The target is a STAS domain-containing protein from Streptomyces.

Target sequence: MHSFPDHTFSLATSTDSAGDVSITITGDLDYDTSDELLATAERQLERRPAPRHLRLDCARLAGCDSAGLSILLMIRRRADVTGTRLHLDNRPAALERVLGITGTLAHFTDAPAPERPAPEQPAPGQP

Starting nanobody, numbered sequentially along the chain: EVQLVESGGGVVQPGGSLRLSCAASGFTFSDHGMSWVRQAPGKGPEWVSSILVILDTTLYADSVKGRFTISRDNSKNTLYLQMNSLRPEDTALYYCARDLDLMKAVLGEVPVYHSSQGTLVTVSS

A model of the two together, with the target as the first chain:
């Protein structure tokens, strides 16, 4: 008997009062499930007006293969077209490590420098 | 229906080179990220390298950076691993994987299911 569990993949979408969209991902993001996430994200990005923020809540993400990572990057590109900022919230430690090793973390961090670098740091030296 | 067939392994001396191939069939090759994984005698599987669909991004484990190069030829449905400056520590069974779960791989949980036999690389004097 193989030790891999049965995978239940699901997406739950919510929109807040500001029009920001959150998609909660449960299960494995892989070749078999990535198209569902892409389709869901595209429907949100195609809203008029487009959301200012699209948040992928990764707290219950159980796995991510190469196809899953590729789809996250593609969603980021699609979000750029609409002027939507993509966020990967609540990243599990394994996902953080994957993003670090792959050199892709910068694509998904909520950088506060949309047009120019801002030396904004939450430095402990507050006057 | 999905088939991955590795070849190109052999016995080489330290410092030598080998080029591994992975012939793919039964799926649309260009739609999938591909990976190389190796398993040395008495050790668990180790992720070696991946090539993603988007941006043709190539990724390497620290132990092989600068010595190994992953590539693909979508017109031939073939994945490659060029291995240079081989070391005895590179001795392992090498196999390719479609859609490797990278989160599990970084935890050392590379799946034991292979659609193929792999190709053996032995680096010894």
């Amino acid at each position: 008997m193989h030790s891999f569990p049965d995978h239940t993949f699901s997406l739950a979408t919510s929109t807040d009062s500001a029009g920001d969209v959150s998609i909660t991902i449960t299960g494995d993001l892989d070749y078999d499930t990535s198209d569902e996430l892409l389709a869901t994200a595209e429907r949100q990005l195609e809203r008029r007006p487009a959301p200012r923020h699209l948040r992928l809540d990764c707290a219950r993400l159980a796995g991510c293969d190469s196809a899953g990572l590729s789809i996250l990057l593609m969603i980021r590109r699609r979000a750029d077209v609409t002027g939507t900022r993509l966020h990967l919230d609540n990243r599990p430690a394994a996902l953080e490590r994957v993003l670090g090793i792959t050199g892709t973390l910068a694509h998904f961090t909520d950088a506060p420098a949309p047009e120019r670098p801002a030396p904004e740091q939450p430095a402990p030296g507050q006057p | 229906e999905v088939q991955l067939v590795e070849s190109g392994g052999g016995v080489v001396q330290p410092g030598g080179s080998l080029r591994l191939s992975c012939a793919a069939s039964g799926f649309t090759f260009s739609d999938h990220g591909m990976s190389w994984v190796r398993q040395a005698p008495g050790k668990g599987p180790e992720w070696v390298s991946s090539i993603l669909v988007i941006l043709d991004t190539t990724l390497y484990a620290d132990s092989v950076k600068g010595r190994f190069t992953i590539s693909r030829d979508n017109s031939k449905n073939t994945l490659y691993l060029q291995m240079n400056s081989l070391r005895p520590e590179d001795t392992a069974l090498y196999y390719c994987a479609r859609d490797l779960d990278l989160m599990k791989a970084v935890l050392g949980e590379v799946p034991v299911y292979h659609s193929s036999q792999g190709t053996l690389v032995t680096v010894s004097s």

Every structure and outcome here is a computed prediction, not a laboratory measurement.

Our model suggests that Ala105→Val in the nanobody enhances recognition of the target. Neither side chain makes a lasting target contact, and the binder's neighboring Val106 loses its packing on target Ile101, so the contacts do not explain the gain. This mutant becomes the parent, the design on which further mutations are made.

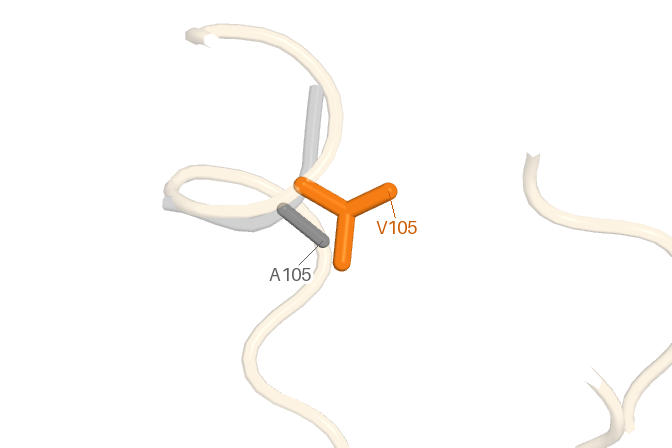
Ala105→Val, with no target residue near enough to draw; close-ups show old side chains in gray, new ones in orange and target residues in blue. Only one of the repeated predictions is pictured each time, with dashes for its possible hydrogen bonds; a bond that most other predictions lack is treated as absent in the text.

Predicted affinity after Met103→Lys + Val106→Gln is sharply reduced. In the parent, Met103 lies against target residues 61 to 64, Ala94, Leu95 and Val98, while Val106 covers target Ala94, Arg97 and Val98. The mutant cannot be placed reliably on the target. This largely nonpolar patch probably resists charged or polar side chains, though either mutation could be responsible. The parent stays.

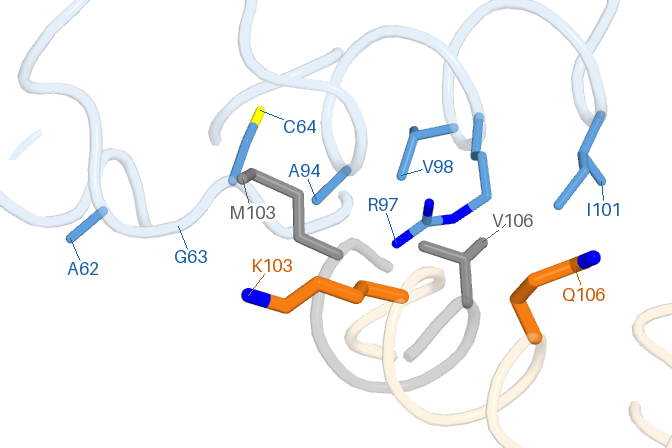
Met103→Lys + Val106→Gln beside target Gly63, Cys64, Ala94 and Val98.

Put simply, Leu52→Gln + Leu100→Asn is predicted to make the binder stick much less tightly. Binder position 52 trades target Ser70 for Ala67, and position 100 loses its backbone hydrogen bond with target Ser66. The nanobody shifts, its Ile54 leaving target Ser70 and Met74 for Tyr31. Changing side chains can evidently disturb even a bond between backbones. Neither mutation is kept.

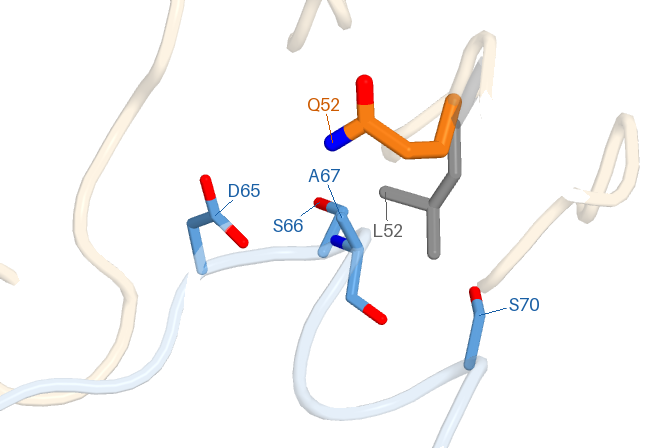
Leu52→Gln near target Ser66, Ala67 and Ser70, with the parent overlaid on the new pose.

With Gly33→Glu + Ile54→Leu applied, binding is expected to be enhanced. Where the binder's Gly33 only grazes target Ser66, Glu33 rests against it and hydrogen-bonds to target Ser70 and the Ala67 backbone. Binder Leu54 retains target Ser70 and Met74 and adds Ile71, while binder Leu102 gains target Ser66 and Leu69. A carboxylate suits the hydroxyl and backbone NH groups at the start of a helix, though the credit belongs to the pair. This mutant is the new parent.

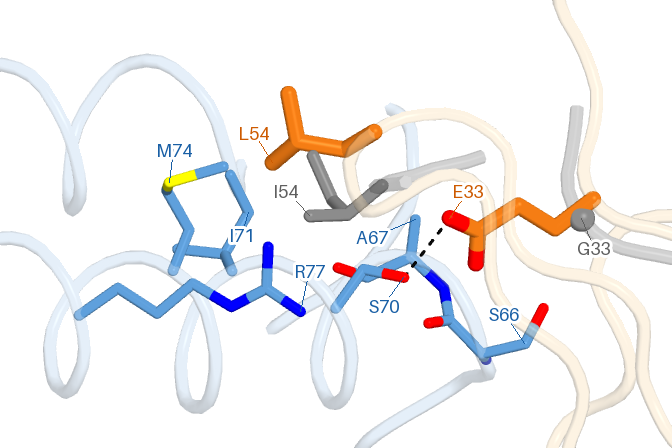
Gly33→Glu + Ile54→Leu along target Ser66, Ala67, Ser70, Ile71 and Met74.

The model suggests that Val110→Ile has little effect on recognition. Neither residue steadily touches the target, so the extra carbon has nothing there to cover. The hydrogen bond from binder Glu33 to target Ala67 disappears at no evident cost. The parent keeps Val110.

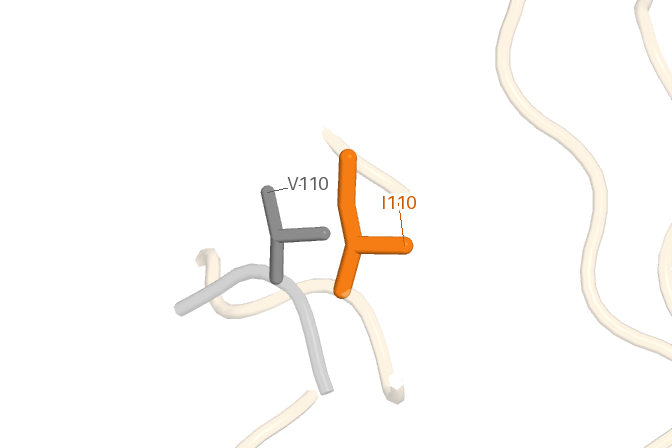
Val110→Ile, with no target residue close enough to show.

After Val106→Ile, modelled affinity is reduced. This parent's valine touches target Ala94, Arg97, Val98 and Ile101. Isoleucine gives up Ala94, and binder Met103 loses its backbone hydrogen bond with target Cys64. The added bulk may nudge the loop out of its seat, and valine stays.

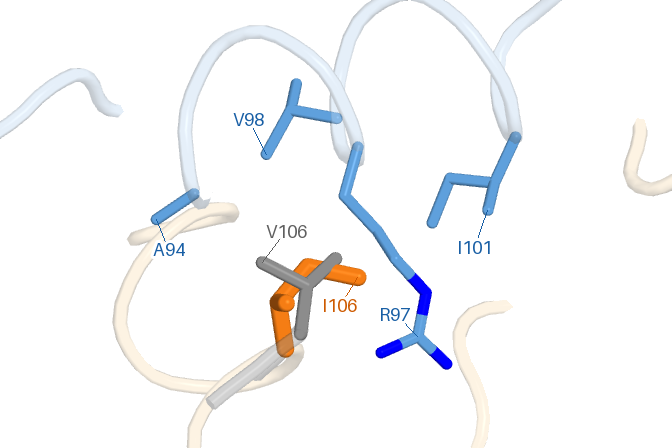
Val106→Ile facing target Ala94, Arg97, Val98 and Ile101.

Leu102→Tyr is predicted to make the binder stick less tightly. Tyrosine keeps leucine's backbone bond to target Cys64 and its contacts with Ser66, Leu69 and Val98, and also reaches target Asp65 and Thr102. Next door, however, binder Met103 again loses its backbone bond to Cys64. The wider contact may come at the expense of backbone pairing, so tyrosine is not adopted.

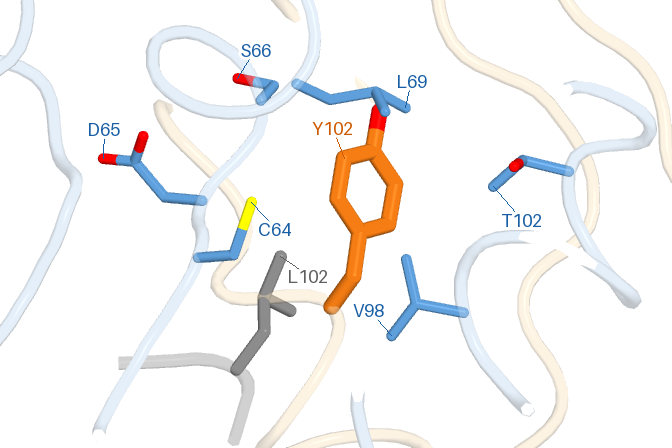
Leu102→Tyr among target Cys64, Asp65, Ser66, Leu69, Val98 and Thr102.

With Met103→Val applied, binding is expected to be roughly maintained. The shorter side chain no longer reaches target Leu95 or Val98, but still meets Gly63, Cys64 and Ala94, and the backbone bond to Cys64 survives. That bond and a nonpolar side chain may matter more here than length. The parent is unchanged.

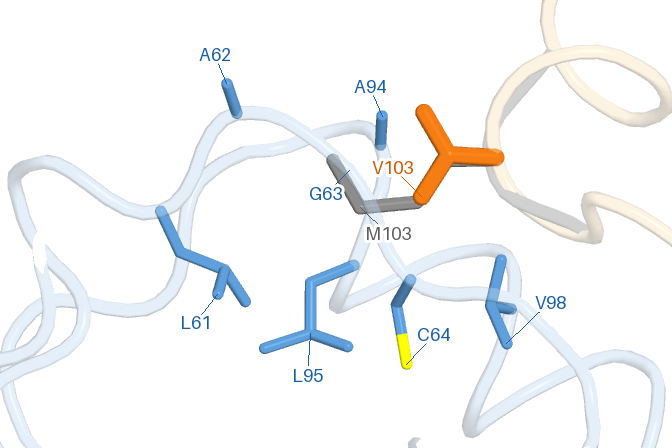
Met103→Val between target residues 61 to 64 and Ala94, Leu95 and Val98.

Our model suggests that Glu33→Gly + Leu55→Gly hinders recognition. Binder position 33 loses its hydrogen bonds to target Ala67 and Ser70, and position 55 no longer covers target Leu73 and Met74. Polar and hydrophobic contacts vanish together, so their costs cannot be separated. Both mutations are dropped.

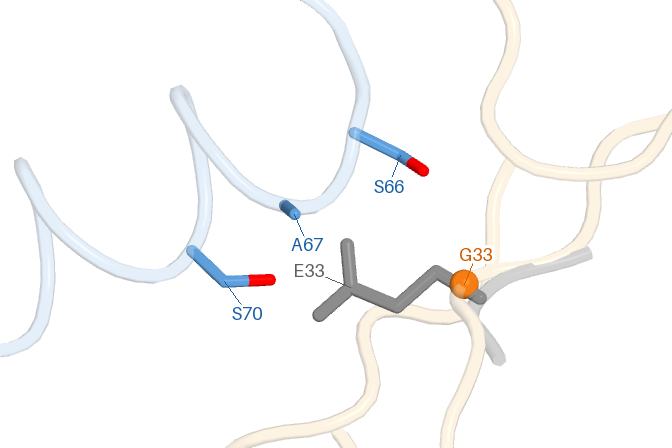
Glu33→Gly beside target Ser66, Ala67 and Ser70.

Computed affinity after Glu33→Lys is greatly reduced. The parent's glutamate hydrogen-bonds to target Ala67 and Ser70, whereas the lysine mutant has no dependable binding position. Lysine cannot accept hydrogen bonds as a carboxylate does, and its positive charge is likely a poor match for the start of a helix. Glu33 remains.

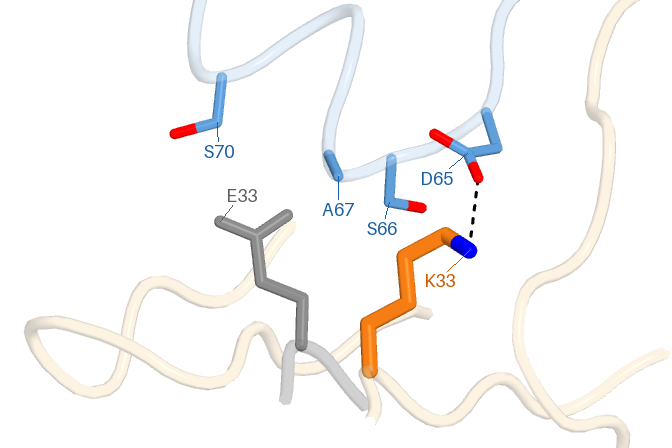
Glu33→Lys near target Asp65, Ser66, Ala67 and Ser70.

In plain terms, Leu102→Val is predicted to loosen the binder's grip a great deal. Valine preserves the backbone bond to target Cys64 and the contact with Val98, but falls short of Ser66 and Leu69. Binder Leu54 also loses target Ser70 and Ile71. Taken with the tyrosine result, this suggests a space that fits leucine, which the parent retains.

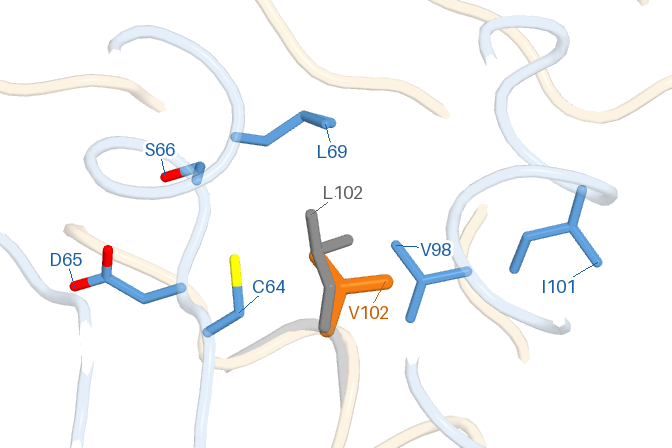
Leu102→Val among target Cys64, Ser66, Leu69 and Val98.

With Leu52→Ala + Leu100→Gln applied, predicted binding is strongly reduced. Binder position 52 loses its faint contacts with target Ser66, Ser70 and Leu73, and position 100 loses its backbone bond to Ser66. Binder Glu33 gives up its bond to target Ser70 and sits near the like-charged target Asp65, while binder Asp101 approaches target Asp28. Both polar replacements of Leu100 thus coincide with a broken backbone bond, but each comes with a change at position 52. The parent stands.

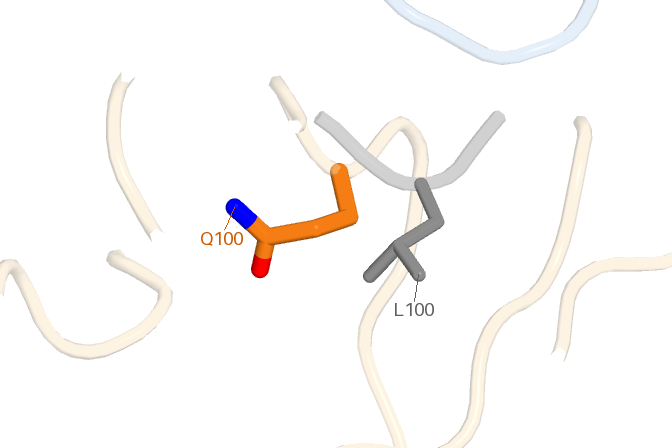
Leu100→Gln, with no target residue near enough to draw.

The model suggests that Glu33→Ala + Leu54→Val severely hinders recognition. Alanine still touches target Ser66 but cannot make glutamate's hydrogen bonds. Valine keeps target Ser70 and Met74 while missing Ile71, and binder Leu55 comes off target Leu73. The missing carboxylate is a plausible cause, although this pair does not isolate it. Neither mutation carries forward.

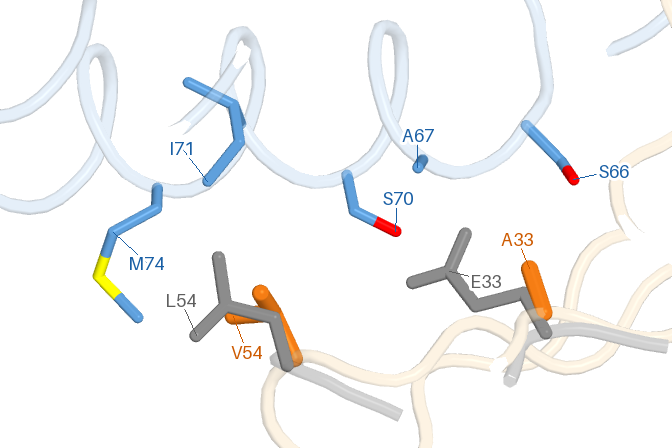
Glu33→Ala + Leu54→Val along target Ser66, Ser70, Ile71 and Met74.

Expected affinity after Leu52→Trp + Asp99→Ser is much lower. Tryptophan settles against target Leu69, Ser70 and Leu73, on a helix that leucine only brushes. Serine, meanwhile, gives up most of aspartate's contact with target Tyr31. Either the large ring or the weakened tyrosine contact could be at fault, and the mutant is set aside.

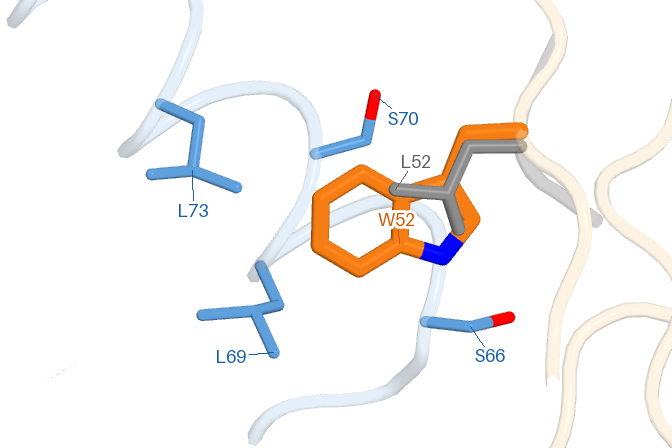
Leu52→Trp facing target Ser66, Leu69, Ser70 and Leu73.

Put simply, Val112→Asp is predicted to make the binder stick more tightly. Neither residue holds a contact with the target. Elsewhere, binder Glu33 trades its hydrogen bond to target Ala67 for packing on Ala67 and Ser70, and binder Leu52 replaces Leu54 against Ser70. The same rearrangement accompanies the neutral Met103→Val, so it does not account for the gain. This mutant becomes the parent.

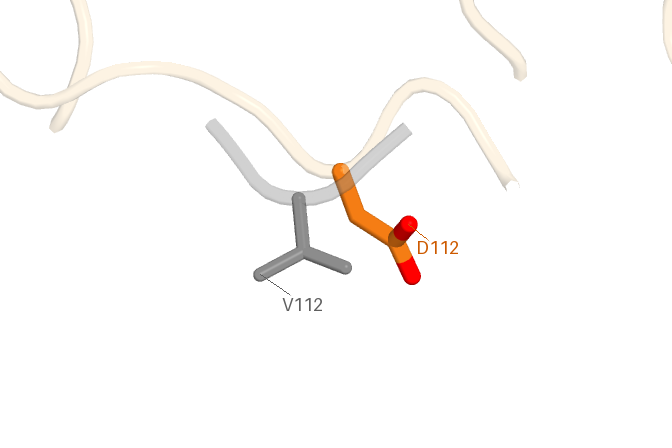
Val112→Asp, with no target residue close enough to show.

With Leu54→Asn applied, modelled binding is about the same. In this parent, Leu54 rests only on target Met74, and asparagine keeps just a glancing contact with it. That packing appears to contribute little. The parent keeps its leucine.

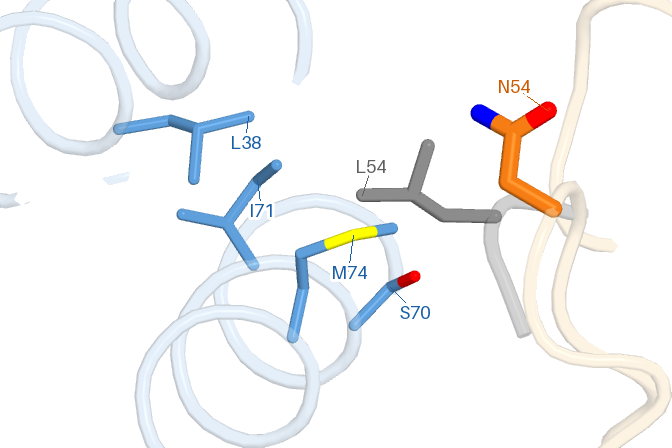
Leu54→Asn near target Leu38, Ser70, Ile71 and Met74.

Our model suggests that Leu59→Thr greatly hinders recognition. Leucine leans on target Thr104, whereas threonine merely skims target Thr102. Binder Glu33 and Leu52 also stop packing on target Ser70, and binder Leu100 loses a hydrogen bond from its backbone to target Ser66. The longer, nonpolar leucine may help seat the whole interface, and it stays.

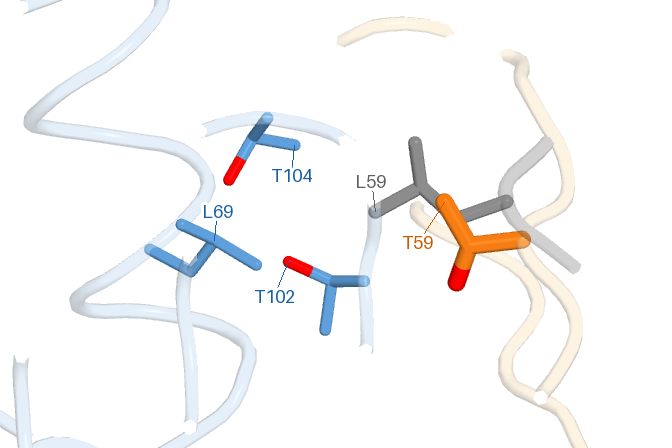
Leu59→Thr beside target Leu69, Thr102 and Thr104.

The best design overall carries Gly33→Glu + Ile54→Leu + Ala105→Val + Val112→Asp. It is predicted to bind far better than the starting nanobody, and its interface is modelled with confidence.

Final sequence: EVQLVESGGGVVQPGGSLRLSCAASGFTFSDHEMSWVRQAPGKGPEWVSSILVLLDTTLYADSVKGRFTISRDNSKNTLYLQMNSLRPEDTALYYCARDLDLMKVVLGEVPDYHSSQGTLVTVSS

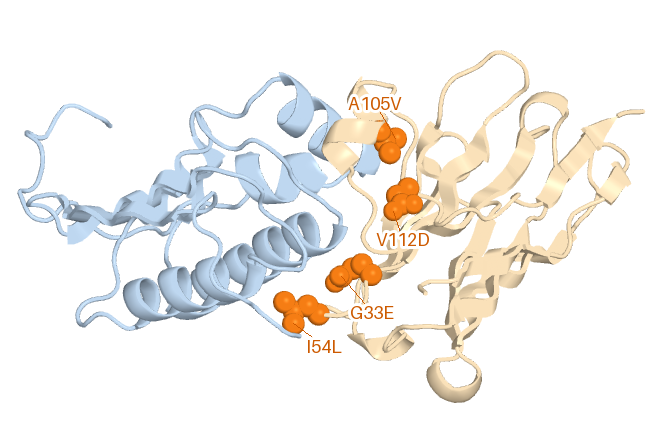
The final complex, with the target in pale blue, the binder in pale orange and the side chains that differ from the start as orange spheres.

Against this target, the predictions favor a binder loop that pairs backbone to backbone, with position 100 bonded to target Ser66 and positions 102 and 103 to target Cys64. Its side chains do best when nonpolar and well fitted: leucine at 102 to reach target Leu69 and Val98, methionine or valine at 103, and valine at 106 against the target helix from Ala94 to Ile101.

Outside that loop, they favor glutamate at binder position 33, hydrogen-bonded to target Ser70, and leucine at 59 against target Thr104. Keeping the binder's Leu52, Leu55, Asp99 and Leu100 looks prudent, though that evidence comes only from paired mutations. Position 54 tolerates asparagine, while Val105 and Asp112 help for reasons the contacts do not reveal.

The predictions disfavor lysine at binder position 33, threonine at 59, valine or tyrosine at 102, isoleucine at 106, and lysine at 103 together with glutamine at 106. They also caution against adding contacts at the cost of the loop's backbone hydrogen bonds.